Target, sulfurtransferase complex subunit TusB from Gammaproteobacteria: MSTTLHILFSAELPPALARLWSPGDSLLLAGAAVTLALRARPDGGQPATALPAPVFALAADVQARGLGERWPAGTPLLEAEDWVRLVTRHDKSLSWS

Starting nanobody binder, numbered sequentially along its chain: QLQLVESGGGLVQAGGSLRLSCTASGRLLFTGWFRQGPGKEREFVALIFIPTGTIYYADSVKGRFTISRDNAKNTLYLQMNSLKSEDTAVYYCAALAYTDRPEEVKLYWGKGTRVTVSS

Predicted complex (target, then binder):
């Protein structure tokens, strides 16, 4: 099966990303998209909007937005060099902005 | 296919400076520099995220190296100051660039340019 890395740069999850999602795919949150991991929960539980998994976020973009103290344990933070490694682990990459 | 062409490598004395260049045309999402020292794995040096201009540096080069891009010339630069022997490596230009397919990006690497820092 061909695997895709989906790189999301906006704070909105595109419906087309969900339609294109396949087993073996990964989601990388970059720029403003890191805020999607913190989407408010109705009762303080898990985020109301489920993201496809596995999901990762760029540490620099989280820190740039002051989100480090609030960051959920279930979304690993990647340094910039881990970004390139993640790209090479997938057959192709799609960018969403 | 996108081709990345590096230049500017050479032999330099510790404490000296070099400026690397990389030409790349196309719609880039990000571009940057990696390096591979003798007997080591390729490691990150610096990156520019093109849409916002956000710049990332490896801790080992912060304050000494400066990445920049001249958009009119499609040229990426790495200004390397205060060079140390541990900066000796083959330096590779890298770019994540859009293909002809919608939303698709691919990672491209240059062939590398050698930098040797003598003590």
């Amino acid at each position: 099966m061909s695997t895709t890395l989906h790189i999301l740069f906006s704070a909105e999850l595109p419906p087309a990303l969900a339609r294109l999602w396949s087993p073996g795919d990964s989601l990388l949150l970059a720029g403003a998209a890191v805020t999607l991991a913190l989407r408010a929960r109705p009762d303080g539980g898990q985020p109301a909007t489920a993201l496809p998994a596995p999901v990762f976020a760029l540490a620099a973009d989280v820190q740039a937005r002051g989100l480090g103290e609030r960051w959920p344990a279930g979304t690993p933070l990647l340094e910039a060099e881990d970004w390139v490694r993640l790209v090479t682990r997938h057959d192709k990459s799609l960018s969403w902005s | 296919q996108l081709q990345l062409v590096e230049s500017g490598g050479g032999l330099v004395q510790a404490g000296g400076s070099l400026r690397l260049s990389c030409t790349a045309s196309g719609r880039l999402l990000f571009t940057g520099w990696f390096r591979q020292g003798p007997g080591k794995e390729r490691e990150f040096v610096a990156l520019i995220f093109i849409p916002t201009g956000t710049i990332y540096y490896a801790d080992s080069v912060k304050g000494r190296f400066t990445i920049s891009r001249d958009n009119a010339k499609n040229t990426l630069y790495l200004q390397m100051n205060s060079l140390k022997s541990e900066d000796t490596a083959v330096y590779y230009c890298a770019a994540l660039a859009y293909t002809d397919r919608p939303e698709e990006v691919k990672l491209y690497w240059g062939k590398g340019t050698r930098v040797t820092v003598s003590s």

All structures and changes in binding described here are computed, not measured.

## Variant 1

What do the binder swaps Tyr56→Lys and Leu96→Ile do together?

Prediction: Modelled affinity stays about level, so the starting design remains the running best. Tyr56 packs against target Ala60 and Ala80 and hydrogen-bonds to Asp61; lysine trades these contacts for a salt bridge with target Glu79. Leu96 grazes target Ile7 and Val87, whereas isoleucine rests on Trp83. Gains and losses may cancel.

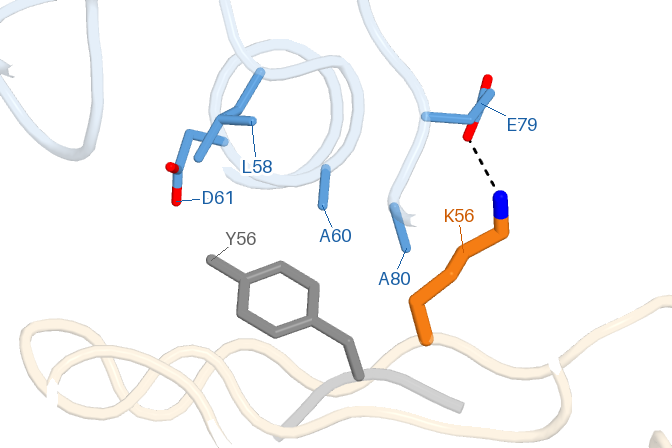
Tyr56→Lys, with the old side chain gray, the new one orange, and target residues including Asp61 and Glu79 blue. Here and below, any dashes link polar atoms that lie close in one sampled model; some don't hold up in repeat predictions, and the text doesn't count them.

## Variant 2

How does Glu104→Tyr fare?

Prediction: It underperforms the running best in silico. Glutamate lies against Leu94 on a target strand. The tyrosine cannot be placed reliably, so contacts do not explain the loss.

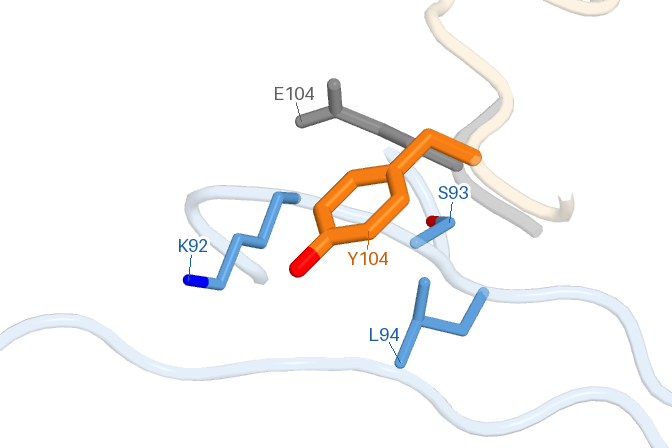
Glu104→Tyr beside target Lys92, Ser93 and Leu94.

## Variant 3

Does Leu96→Phe change binding?

Prediction: The modelled interaction is about as strong, and leucine stays. Phenylalanine turns light touches on target Ile7 and Val87 into packing and also reaches Trp83 and Ser93. Extra contact alone evidently need not help.

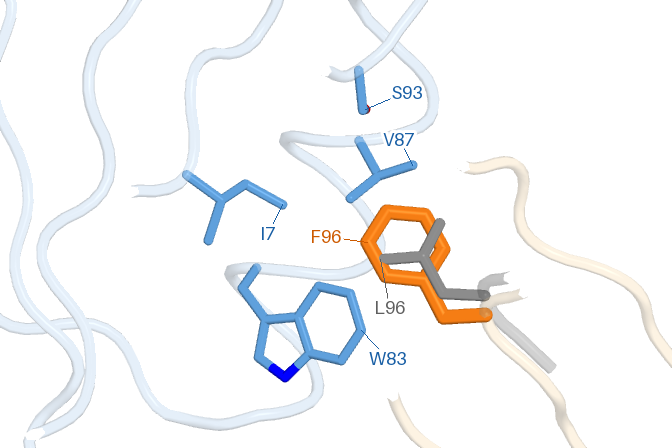
Leu96→Phe among target Ile7, Trp83, Val87 and Ser93.

## Variant 4

What follows from Leu107→Val?

Prediction: Computed affinity falls. Leucine leans on Val87 in a target helix. The shorter valine may not reach it, although its position is too uncertain to tell.

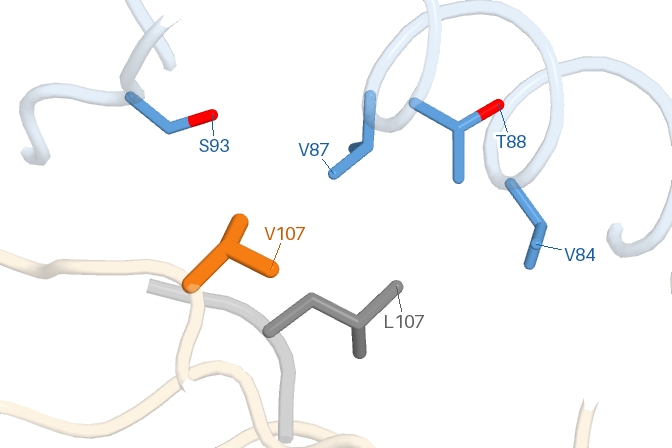
Leu107→Val near target Val84, Val87 and Thr88.

## Variant 5

What is the effect of Val105→Phe?

Prediction: The swap is predicted to impair binding. Valine sits against target Ser93, and their backbones share a hydrogen bond. A bulky ring might disturb this pairing, but there is no dependable structure to check.

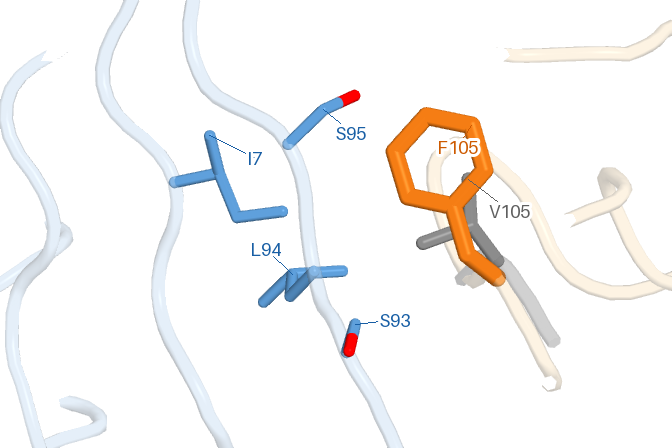
Val105→Phe with target Ile7, Ser93, Leu94 and Ser95.

## Variant 6

How does Glu103→Leu compare with the running best?

Prediction: It outperforms it in silico and is carried forward. Glutamate offers only a backbone hydrogen bond to target Ser95. Leucine keeps that bond and adds packing against target Leu94 and Trp96, hydrophobic neighbours that probably suit it better than a charged side chain. Binder Leu47 also gains contact with target Trp83.

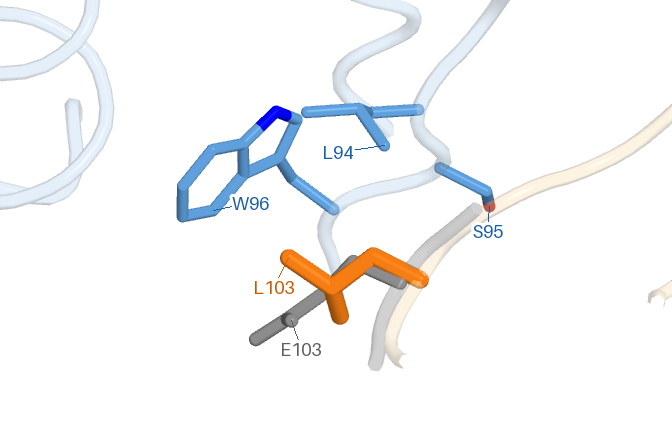
Glu103→Leu alongside target Leu94, Ser95 and Trp96.

## Variant 7

With binder Leu103 in place, what does Val105→Tyr do?

Prediction: The modelled interaction gets much weaker. Valine pairs with the target strand at Ser93, while tyrosine has no trustworthy placement. Taken with phenylalanine, this suggests little room for a ring.

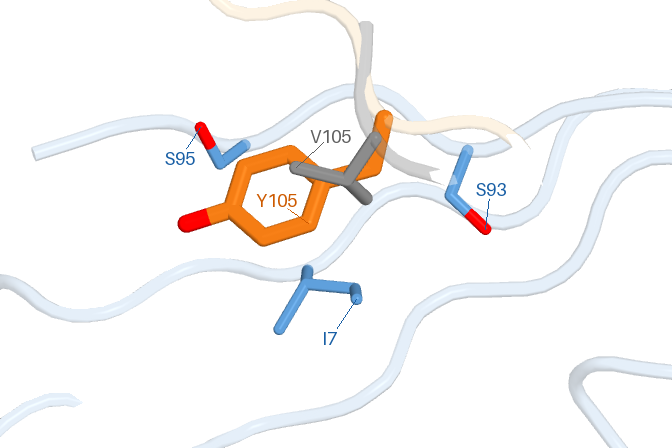
Val105→Tyr near target Ile7, Ser93 and Ser95.

## Variant 8

What happens with Leu103→Trp?

Prediction: Computed affinity drops, so leucine stays. Both residues contact target Leu94 and Trp96 and keep the backbone bond to Ser95. The contacts leave the drop unexplained, though the double ring may be too large.

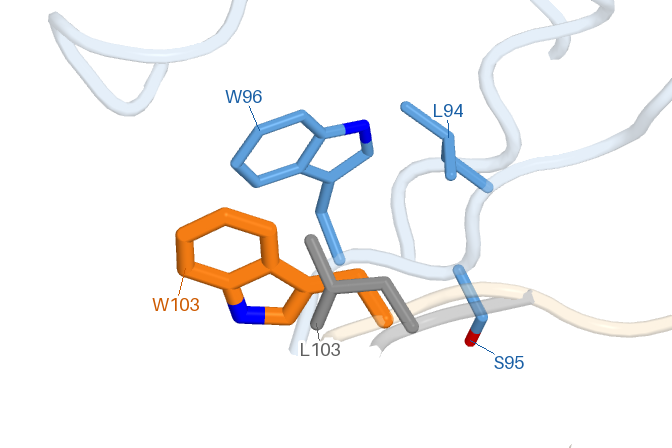
Leu103→Trp beside target Leu94, Ser95 and Trp96.

## Variant 9

How does the interface respond to Phe49→Val?

Prediction: The modelled interaction gets stronger, and Val49 joins the running best. Phenylalanine meets target Phe9 in a loop, whereas valine settles against Trp83 in a helix. Binder Phe30 and Tyr56 gain packing on target Val84 and Ala80 respectively, while binder Leu47 and Leu96 lose it on Trp83. The smaller side chain may let the surfaces sit together differently.

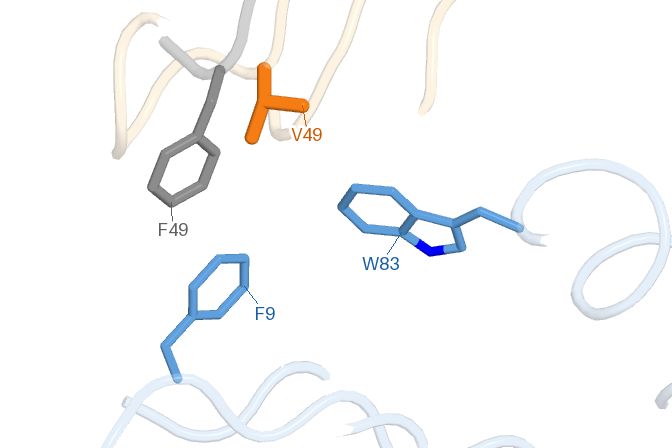
Phe49→Val with target Phe9 and Trp83.

## Variant 10

Does Pro51→Asp make a difference?

Prediction: Expected affinity hardly moves, and proline is retained. Neither residue holds a consistent target contact in this comparison, which may be why the added charge matters little.

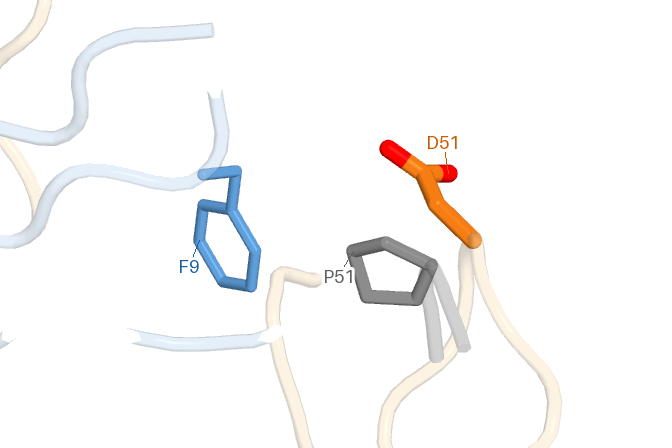
Pro51→Asp near target Phe9.

## Variant 11

What comes of Thr52→Trp?

Prediction: This variant underperforms in silico. Threonine rests on target Phe9, and tryptophan keeps that contact while extending to Gly31. The added contact does not explain the loss; perhaps these target loops accommodate a large ring poorly.

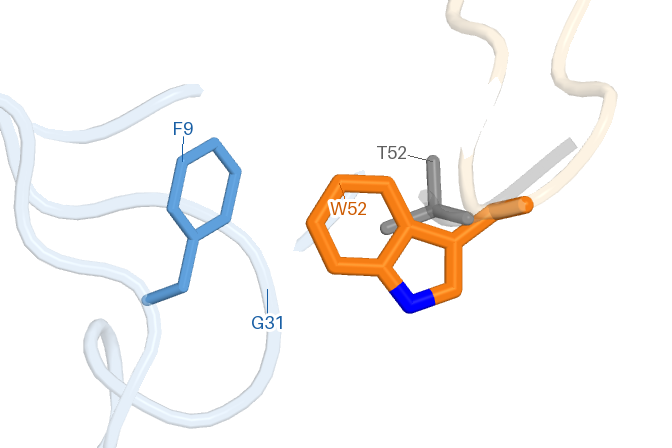
Thr52→Trp beside target Phe9 and Gly31.

## Variant 12

How do Leu29→Val and Tyr56→Trp fare together?

Prediction: Computed affinity rises, and both swaps enter the running best. Valine keeps leucine's contact with target Phe9 and adds Trp83. Where tyrosine meets target Ala60 and Ala80, tryptophan also covers Leu58, Glu79 and Trp83 and hydrogen-bonds to Glu79. Its broad ring plausibly suits this largely hydrophobic patch, but neither swap is tested alone, so the credit belongs to the pair.

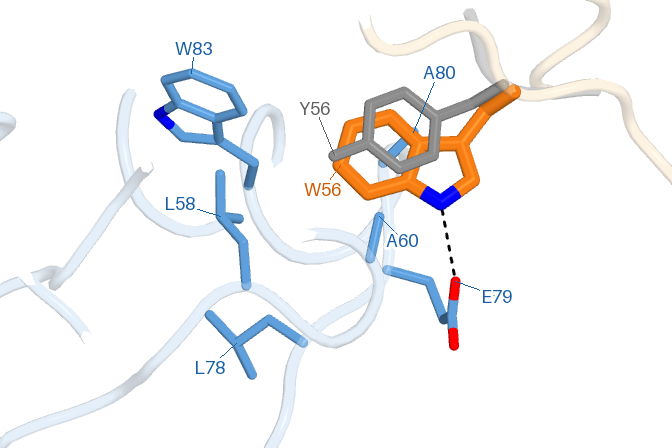
Tyr56→Trp among target Leu58, Ala60, Glu79, Ala80 and Trp83.

## Variant 13

What does Leu103→Tyr do?

Prediction: It roughly matches the running best in silico and is not adopted. Tyrosine preserves leucine's packing against target Leu94 and Trp96 and the backbone bond to Ser95. A single ring seems to fit here.

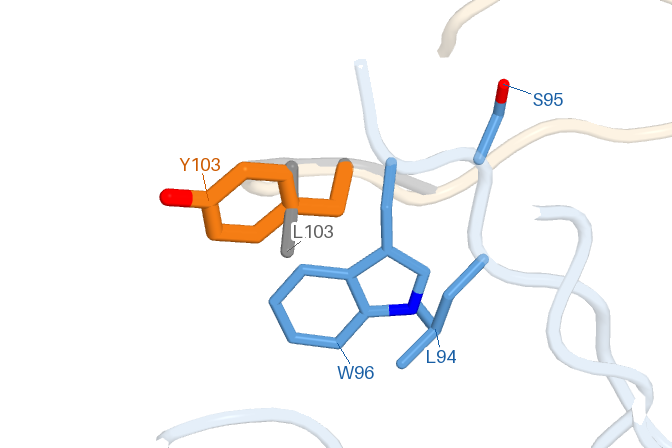
Leu103→Tyr with target Leu94, Ser95 and Trp96.

## Variant 14

How does Leu103→His compare?

Prediction: Modelled binding is essentially unchanged, so leucine remains. Histidine retains the contacts with target Leu94, Ser95 and Trp96 and adds a hydrogen bond to the Ser95 backbone. Elsewhere, packing rearranges around target Trp83 and Val84. The new bond may only repay the cost of taking a polar ring out of water.

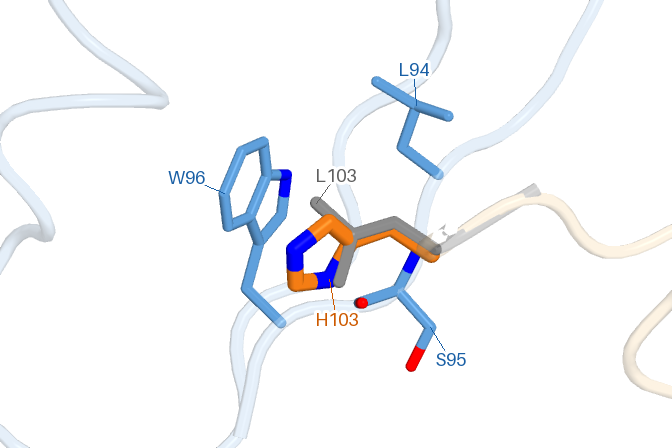
Leu103→His alongside target Leu94, Ser95 and Trp96.

## Variant 15

What is the result of Val105→Leu?

Prediction: The modelled interaction weakens. Leucine keeps valine's backbone bond to target Ser93 and its packing against Ser93 and Ser95. Nearby contacts are gained, but binder Val49, Pro51 and Thr52 all lose their hold on target Phe9. The longer side chain may tilt the binder away from that loop.

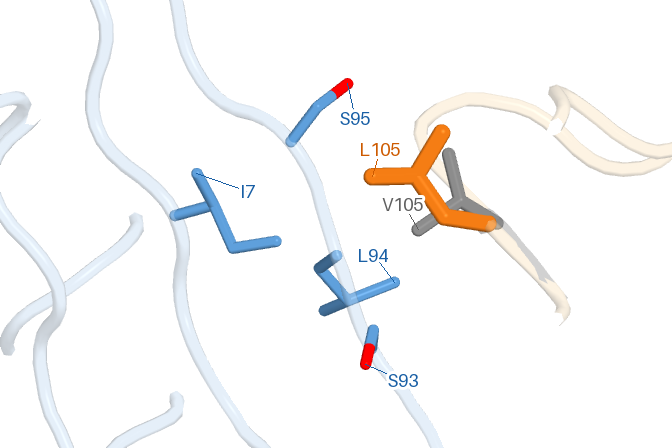
Val105→Leu near target Ile7, Ser93, Leu94 and Ser95.

## Variant 16

What happens when Pro102→Ala accompanies Val105→Ile?

Prediction: The pair is predicted to impair binding. Alanine, like proline, only brushes target Leu94. Isoleucine keeps valine's strand contacts and adds Leu94, while binder Val49 loses target Phe9. Either extra bulk or the loss of proline's rigidity could be responsible.

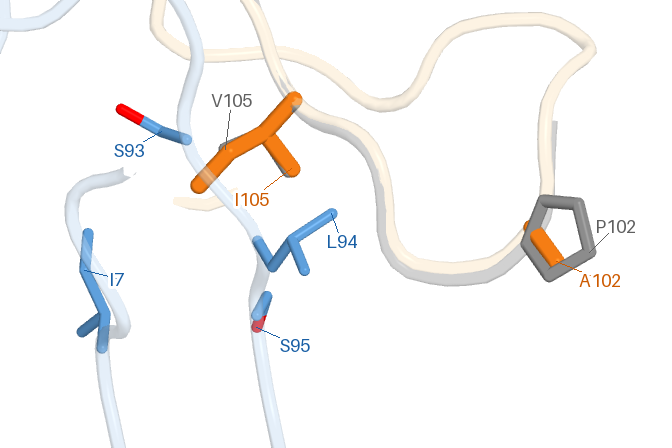
Val105→Ile and Pro102→Ala with target Ile7, Ser93, Leu94 and Ser95.

## Variant 17

How does Leu96→Lys fare?

Prediction: Computed affinity falls sharply. In the running best, leucine nestles against target Trp83 and Val87. Lysine keeps Val87 and hydrogen-bonds to the backbone of target His90, but gives up Trp83. Binder Val29, Phe30 and Phe44 also lose contacts with the target helix, and binder Arg101 approaches the like-charged target Lys92. Placing a charge against this hydrophobic surface is a likely cause.

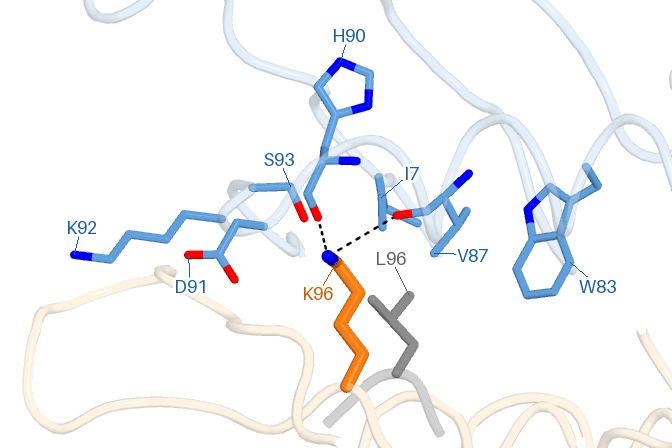
Leu96→Lys among target Trp83, Val87, His90 and Lys92.

## What TusB wants from a binder

The overall best carries Glu103→Leu, Phe49→Val, Leu29→Val and Tyr56→Trp. It far outperforms the starting design in silico, and its interface is modelled with confidence.

Its sequence: QLQLVESGGGLVQAGGSLRLSCTASGRLVFTGWFRQGPGKEREFVALIVIPTGTIWYADSVKGRFTISRDNAKNTLYLQMNSLKSEDTAVYYCAALAYTDRPLEVKLYWGKGTRVTVSS

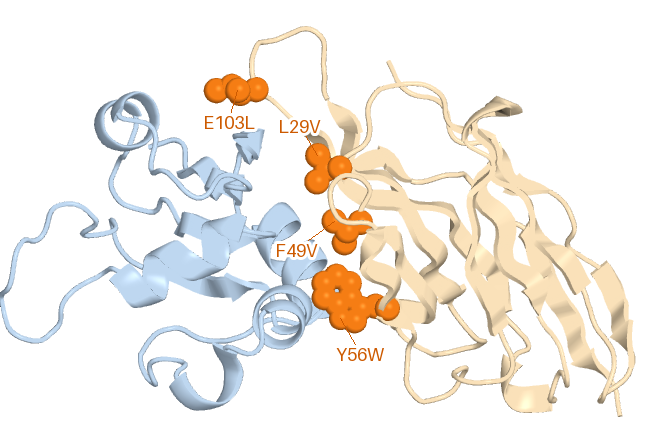
The whole final complex, with the target pale blue, the binder pale orange and side chains that differ from the start as orange spheres.

The predictions favor hydrophobic cover over the target helix bearing Ala80, Trp83, Val84 and Val87, supplied by binder Phe30, Phe34, Phe44, Leu47 and Leu96. Between target Phe9 and Trp83, they prefer a compact valine to phenylalanine at binder position 49. They also favor valine at 29 combined with a broad, hydrogen-bonding tryptophan at 56.

Along the target strand, binder positions 103 and 105 make backbone hydrogen bonds to Ser95 and Ser93, supported by binder Tyr98 on Ser95. Position 103 does best with a side chain that covers target Leu94 and Trp96: leucine, tyrosine and histidine serve about equally, while glutamate and tryptophan do less well. Position 105 favors valine over every larger residue tried, though isoleucine is tested only in a pair.

The predictions argue against lysine at binder position 96, tryptophan at 52, tyrosine at 104, valine at 107 and rings at 105. They favor side chains matched in size and polarity to each patch over simply adding contacts.